Swapping side chains on a minibinder against adenylate cyclase

The starting design was a 64-residue minibinder with two helices, modelled against an adenylate cyclase from Bacillota, or possibly one domain of it.

Target: MSTNLEIEFKNMLDENEYHELLNYFSIHEEQIWTQKNVYFDTLSHDLKRQQAALRVRVKNNTYELTLKTKAEVGLLETNQMITKADYKTFKHDHQLVKGPVYDALVELGIHVDELRVMTDLTTKRAEVPYENGLLVLDKSFYGEVIDFELEYEVKDYHEGLKIFNDLLNKHNIPTRPAENKIKRATAVAKK

Starting binder: MTREQKIARLFRRFMRMYASQMRQLERMLSPGGGATPEDLRQWFRLFRKNVRQYFRLFERLLAQ

In silico complex, binder last:
């Protein structure tokens, strides 16, 4: 979908609420896809120390490598498609394929062969067009935790907030603020 | 750093990213590269994403 859906609302769900919404929107299992986010850093947290993050997102047999770095006026994402073989070589042999992410890591002074998996997060996701926005139903797995989340991506803040709250009220879902998924996964991993 | 120095630094990062992406595309299209049409569609999607981010940052620096 278009990149102009830049506003989102989030609410945590319990398991029954998640299944109720799946049924309400007639979402079948084949409409739910799995994505996995695997996060890398050095054991001394060299990326975290520079306010950077490195991940591979695995979805539908595609492997997307993303480096987030601090720039002079915000955050910069460097995105690179890699193969399954590239991913396995990086994960198991600590050798990253050359490309824009590799070059950016070297520019940061990162010893690329010292990068290791630090945590991962698996999400089963369904998307539903709704009232000129996009509803997202997520079931996420990290550590021993399974949680459920509803997101609503919109173009207009005030219209979107009303629609989102009306949907929650319709299904008797209380407001439950959501922290982003990687922060939740990282908190559990530190235990 | 001055605004002009920040712009110059961001432009150099952009040029390095651009060059790296072009080298990746060349490898994908070379004999034995094995790139599928889906691989090429994903490459273009990510290339546009990367370029768009740099343009947003350039615009932000120019607005300061």
């Amino acid at each position: 979908m278009s990149t102009n859906l830049e506003i989102e609302f989030k609410n945590m769900l319990d398991e029954n609420e998640y299944h109720e919404l799946l049924n309400y929107f007639s979402i079948h299992e084949e409409q739910i896809w799995t994505q996995k986010n695997v996060y890398f850093d050095t054991l001394s947290h060299d990326l975290k120390r520079q306010q950077a993050a490195l991940r591979v997102r695995v979805k539908n047999n595609t492997y997307e490598l993303t480096l987030k770095t601090k720039a002079e006026v915000g955050l910069l994402e460097t995105n690179q498609m890699i193969t399954k073989a590239d991913y396995k070589t990086f994960k198991h042999d600590h050798q990253l394929v050359k490309g824009p992410v590799y070059d950016a890591l070297v520019e940061l002074g990162i010893h690329v062969d010292e990068l290791r998996v630090m945590t991962d997060l698996t999400t089963k996701r369904a998307e539903v067009p709704y009232e000129n926005g996009l509803l997202v139903l997520d079931k996420s797995f990290y550590g021993e935790v399974i949680d459920f989340e509803l997101e609503y991506e919109v173009k207009d803040y005030h219209e979107g907030l009303k629609i989102f709250n009306d949907l929650l009220n319709k299904h008797n879902i209380p407001t439950r603020p959501a922290e982003n998924k990687i922060k939740r996964a990282t908190a559990v991993a530190k235990k | 750093m001055t605004r002009e120095q920040k712009i110059a630094r961001l432009f150099r990062r952009f040029m390095r990213m651009y060059a790296s992406q072009m080298r990746q595309l060349e490898r994908m299209l070379s004999p034995g590269g094995g790139a599928t049409p889906e691989d090429l569609r994903q490459w273009f999607r990510l290339f546009r994403k990367n370029v768009r981010q740099y343009f947003r940052l350039f615009e932000r620096l120019l607005a300061q």

The binder's first helix reached from the target's loop residue Glu72 to its helical Pro100, Asp103 and Glu107, meeting the acids with arginines. The second helix lay along the target's strand from Leu76 to Met81, and also touched Glu64 and Val73. Every structure here was predicted, and every binding outcome was computed from those models rather than measured. Each mutant was built on and compared with the best design so far, called the reference.

The first mutant combined Arg13→Phe and Gln53→Tyr, and its predicted binding was severely impaired. Arg13 had hydrogen-bonded to the target's Thr69, and Gln53 to the backbone of its Glu77. With aromatic rings at both positions, the binder could not be placed reliably, and neither swap could be blamed individually.

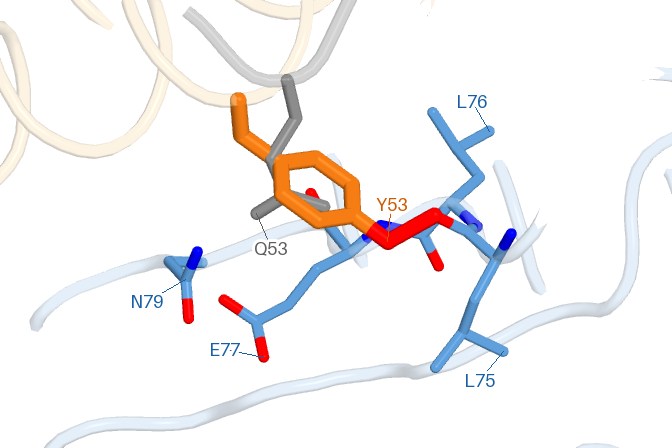
Gln53→Tyr near the target's Leu75, Leu76, Glu77 and Asn79, with the old side chain gray, the new one orange and target residues blue. Dashes in these pictures mark polar contacts in a single prediction; the discussion ignores those that don't recur across predictions.

With Ser20→Asp, the binder was predicted to bind about as favorably as the reference. Aspartate still rested on the target's Pro100 but lost serine's hydrogen bond to Asp103. The binder's Arg23 also lost its salt bridge to Asp103, while Arg13 gained one to the target's Glu107, perhaps evening things out. The swap was not kept.

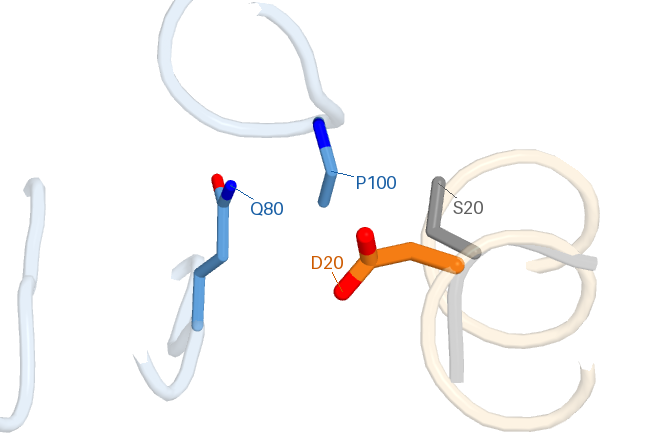
Ser20→Asp with the target's Gln80 and Pro100, the old binder overlaid on the new pose.

Pairing Met17→Phe with Gln53→Arg weakened the binder's predicted hold. Met17 had only grazed the target's Pro100, while Gln53 had bonded to the target's strand. Arginine might seem a natural partner for the target's Glu77, but the model gave no dependable arrangement from which to read new contacts.

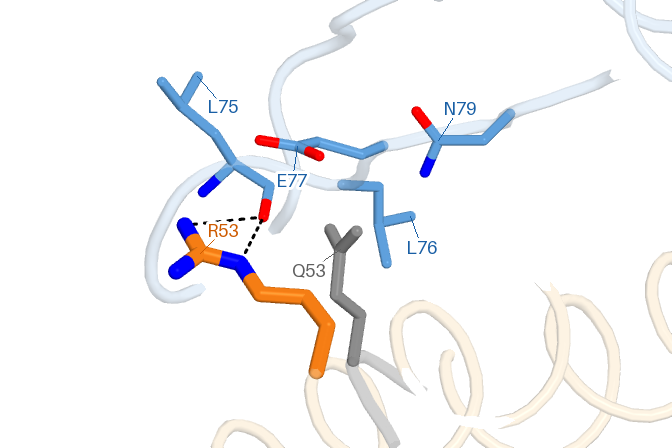
Gln53→Arg near the target's Leu75, Leu76, Glu77 and Asn79.

For Arg52→Gln with Gln53→Asn, computed binding increased. Position 52 gave up its contact with the target's Thr3. Asn53, one carbon shorter than glutamine, hydrogen-bonded to the target's backbone at both Leu75 and Glu77 and lay against Leu76. The shorter amide appeared to fit the strand better, though two things had changed at once. This mutant became the reference.

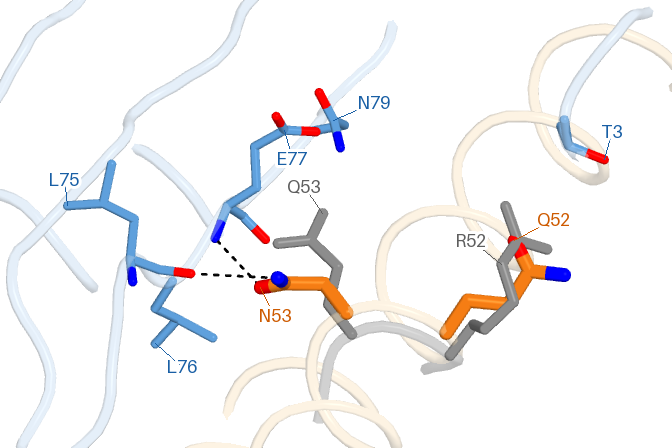
Gln53→Asn and Arg52→Gln with the target's Thr3, Leu75, Leu76, Glu77 and Asn79.

Following Gln42→His, predicted binding was enhanced. Glutamine had merely brushed the target's Thr62, Glu64 and Met81. Histidine hydrogen-bonded to Glu64 and packed against both it and Met81. A flat ring that can donate a hydrogen bond plausibly suits a spot between an acid and a greasy side chain. His42 was carried forward.

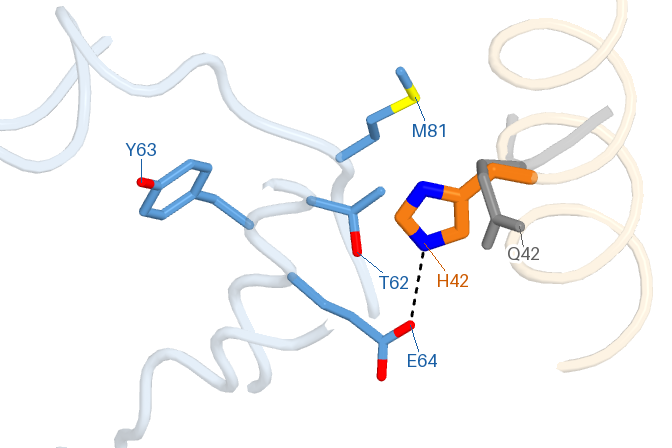
Gln42→His beside the target's Thr62, Tyr63, Glu64 and Met81.

The reversal Asn53→Gln impaired modelled binding. Glutamine kept the bond to the target's Glu77 backbone but lost the one to Leu75, along with the packing on Leu76. Because this swap came alone, it showed that asparagine itself was favored here, and Asn53 stayed.

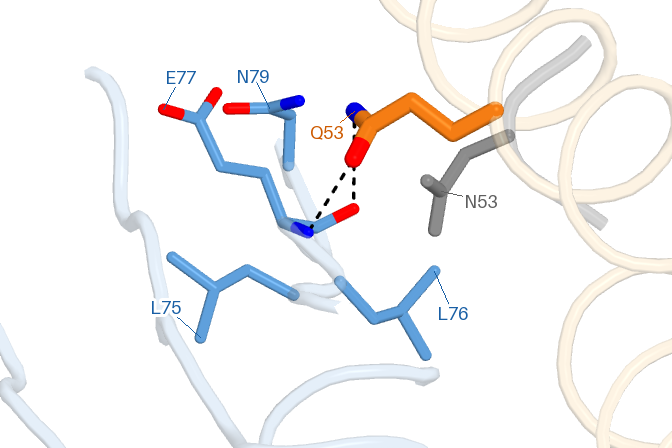
Asn53→Gln beside the target's Leu75, Leu76, Glu77 and Asn79.

A mutant carrying Ser20→Asp and Arg60→Met was predicted to bind more favorably than the reference. Asp20 added contact with the target's Gly99 to that with Pro100, despite sitting near the like-charged Asp103. Met60 gave up arginine's hydrogen bond to the backbone of the target's Val73 but still lay against that residue, a reasonable match for a nonpolar side chain. Asp20 had made little difference earlier, which hints at Met60, but the background had since changed. Both swaps entered the reference.

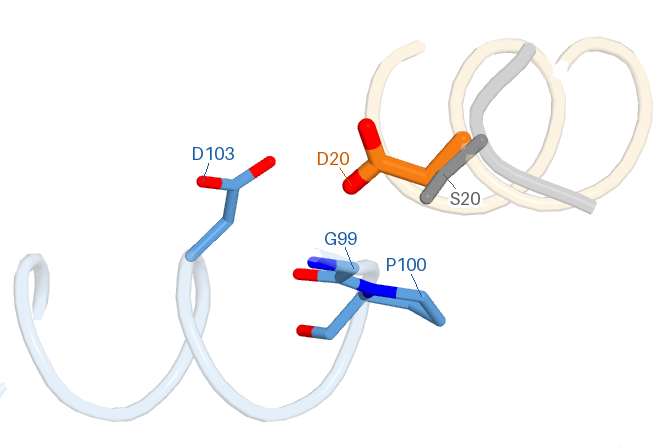
Ser20→Asp near the target's Gly99, Pro100 and Asp103.

With Met17→Asn and Arg45→Glu, the predicted hold was much weaker. Met17 had by now settled on the target's Pro100, whereas the shorter, polar asparagine hardly reached Pro100 or Thr78. Position 45 had no consistent target contact before or after. Lost packing could be responsible, as could extra negative charge near an acidic surface.

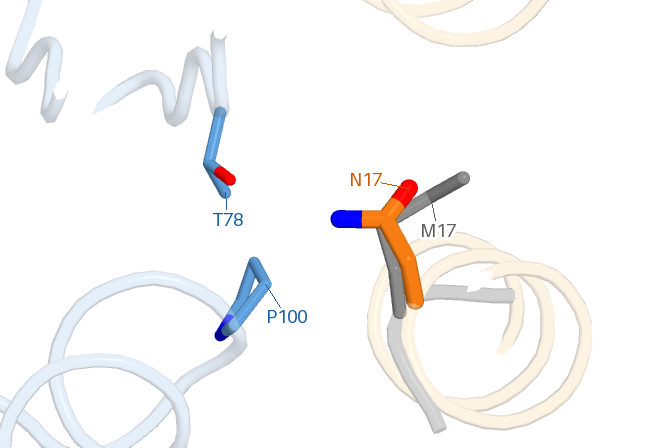
Met17→Asn near the target's Thr78 and Pro100.

Asp20→Ile together with Arg56→His left computed binding about level. Isoleucine lay against the target's Gly99, Pro100 and Asp103 without the charge repulsion, but the binder's Met17 and Met28 lost their respective contacts with the target's Pro100 and Met81. Neither residue at position 56 engaged the target steadily. Position 20 seemed tolerant of quite different chemistry, and the reference stood.

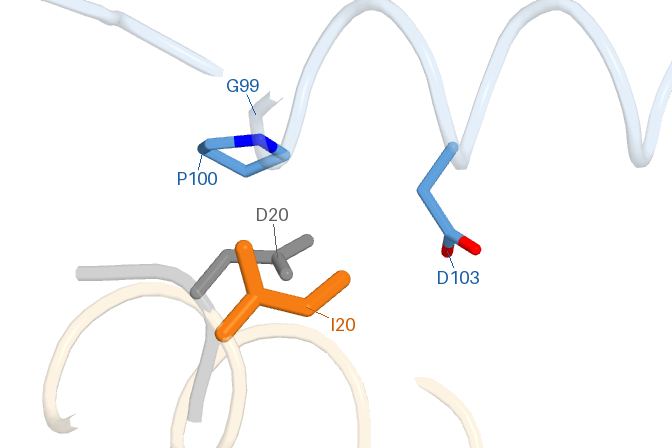
Asp20→Ile near the target's Gly99, Pro100 and Asp103.

After Arg9→Tyr and Arg16→Lys, predicted binding was sharply reduced. The arginines had formed salt bridges with the target's Glu72 and Glu107, respectively, and both bridges disappeared. Tyr9 instead touched the target's Val73 and hydrogen-bonded to Glu107, while Lys16 scarcely reached Asp103. Keeping a positive charge at 16 did not preserve its pairing in this double mutant.

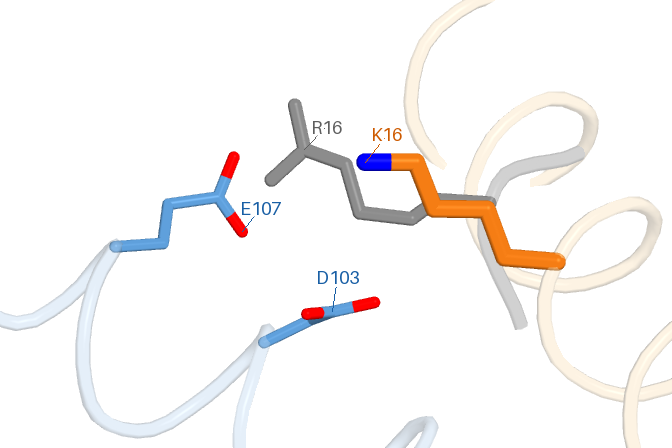
Arg16→Lys near the target's Asp103 and Glu107.

Asp39→Glu severely impaired modelled binding. Both acids packed against the target's Met81, although in the mutant the binder's Met28 lost touch with Met81 and its Arg13 no longer packed on the target's Glu107. These small shifts do not readily explain such a large drop from one added carbon.

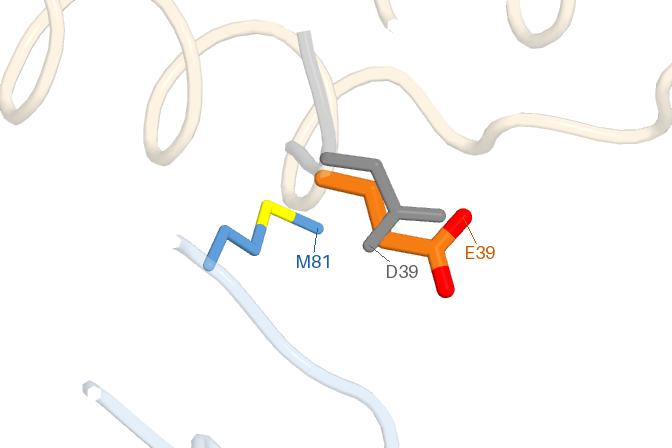
Asp39→Glu beside the target's Met81.

The mutant with Arg13→Leu and Leu57→Ile was predicted to bind less favorably than the reference. Leu13 still touched the target's Glu107 but could not replace arginine's salt bridges to it and Glu72. Ile57 added the target's Ala71 to leucine's contacts with Gly74 and Leu76. Elsewhere, the binder's Asn53 lost its bond to the target's Leu75, and Lys6 replaced Arg9 as a partner for Glu72. The lost polar contacts may have mattered, but the pair left the cause open.

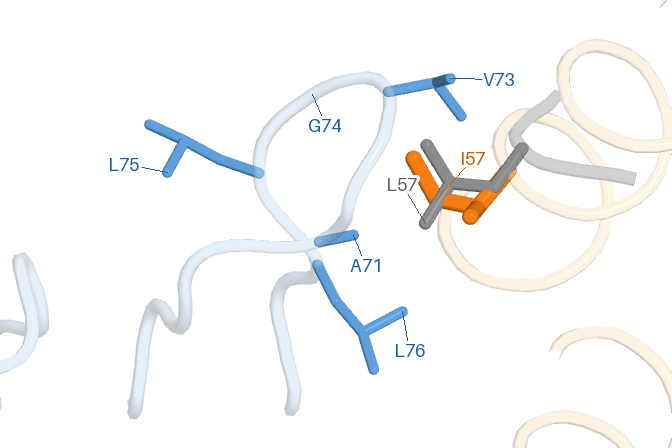
Leu57→Ile with the target's Ala71, Val73, Gly74, Leu75 and Leu76.

With Arg56→Lys, the predicted hold was essentially unchanged. Neither side chain made a lasting target contact, so an exchange that preserved charge probably had little to disturb. The reference kept its arginine.

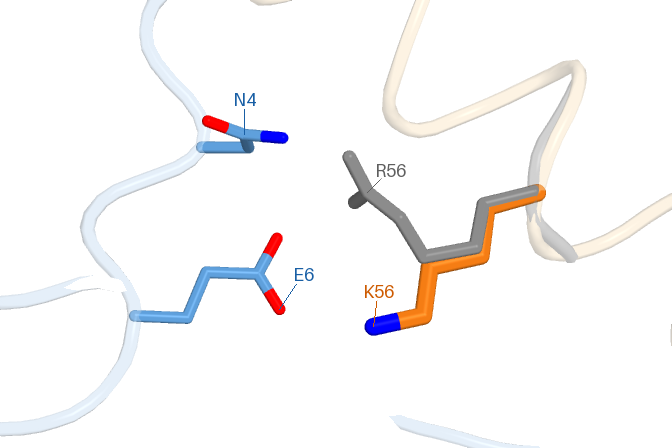
Arg56→Lys with the target's Asn4 and Glu6.

For Leu57→Ile alone, computed binding fell steeply. Leucine had rested on the target's Gly74 and Leu76, while isoleucine touched Val73 and Gly74. Isoleucine branches closer to the backbone and may fit this spot less well. Lost Leu76 contact cannot be the whole explanation, since the earlier Ile57 mutant kept it and still declined, though less, despite also lacking Arg13.

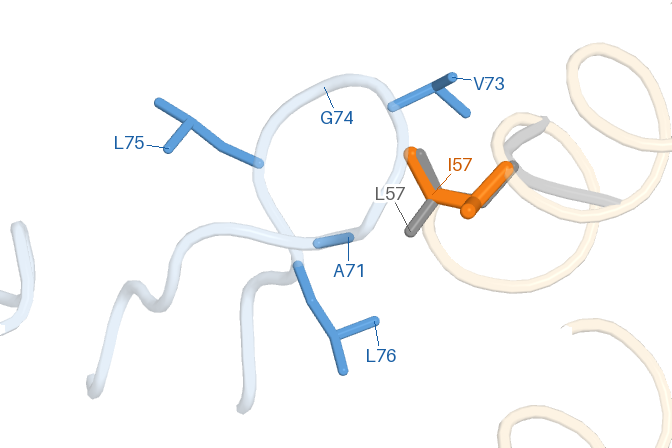
Leu57→Ile with the target's Ala71, Val73, Gly74, Leu75 and Leu76.

Following Leu46→Tyr, predicted binding was greatly reduced. Leucine had nestled among the target's Glu64, Asn79, Gln80 and Met81. With tyrosine, no trustworthy placement of the binder emerged, suggesting that the larger, rigid ring did not fit there.

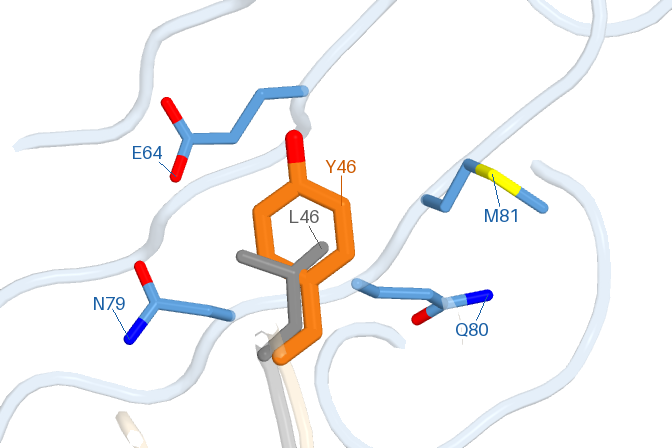
Leu46→Tyr with the target's Glu64, Asn79, Gln80 and Met81.

Arg16→Tyr left modelled binding badly impaired. Arginine had lain against the target's Asp103 and paired with Glu107, whereas tyrosine touched Gly99 and Pro100. The binder's Arg9 picked up Glu107, but on the other helix Leu46 lost the target's Gln80 and Asn53 lost its bond to Leu75. Together with the Lys16 mutant, this suggested that arginine's reach and charged tip help set the binder's position.

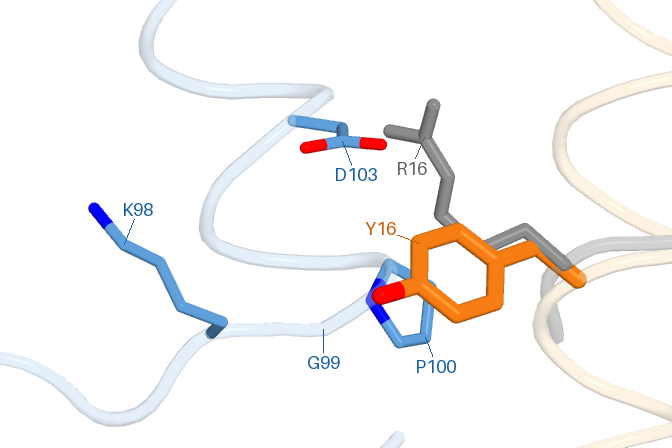
Arg16→Tyr with the target's Lys98, Gly99, Pro100 and Asp103, the old binder overlaid on the new pose.

The best design overall therefore carried Ser20→Asp, Gln42→His, Arg52→Gln, Gln53→Asn and Arg60→Met. It was predicted to bind far better than the starting design, with a confidently modelled interface.

Final binder: MTREQKIARLFRRFMRMYADQMRQLERMLSPGGGATPEDLRHWFRLFRKNVQNYFRLFEMLLAQ

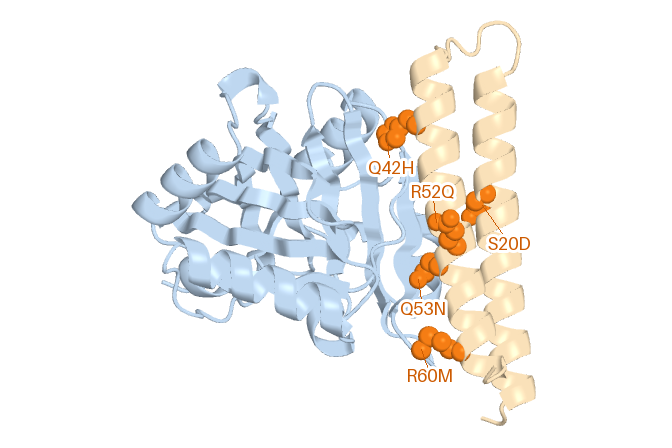
The final complex, with the target pale blue, the binder pale orange and side chains that differ from the start as orange spheres.

On the binder's first helix, the predictions favor arginines facing the target's Glu72 and Glu107. The evidence is clearest at position 16, since 9 and 13 were changed only in pairs. The same caveat applies to keeping Met17 against the target's Pro100. Positions 20 and 56 appear more forgiving.

On the second helix, the predictions favor a close fit to the target's strand: histidine at 42 for Glu64 and Met81, leucines at 46 and 57, and the short amide of Asn53 bonding to the backbone. Asn50, never varied, also bonds to that strand, and methionine at 60 is compatible with the target's Val73. The predictions argue against aromatic rings at 16 and 46, and against even modest changes of shape such as glutamate at 39, glutamine at 53 or isoleucine at 57.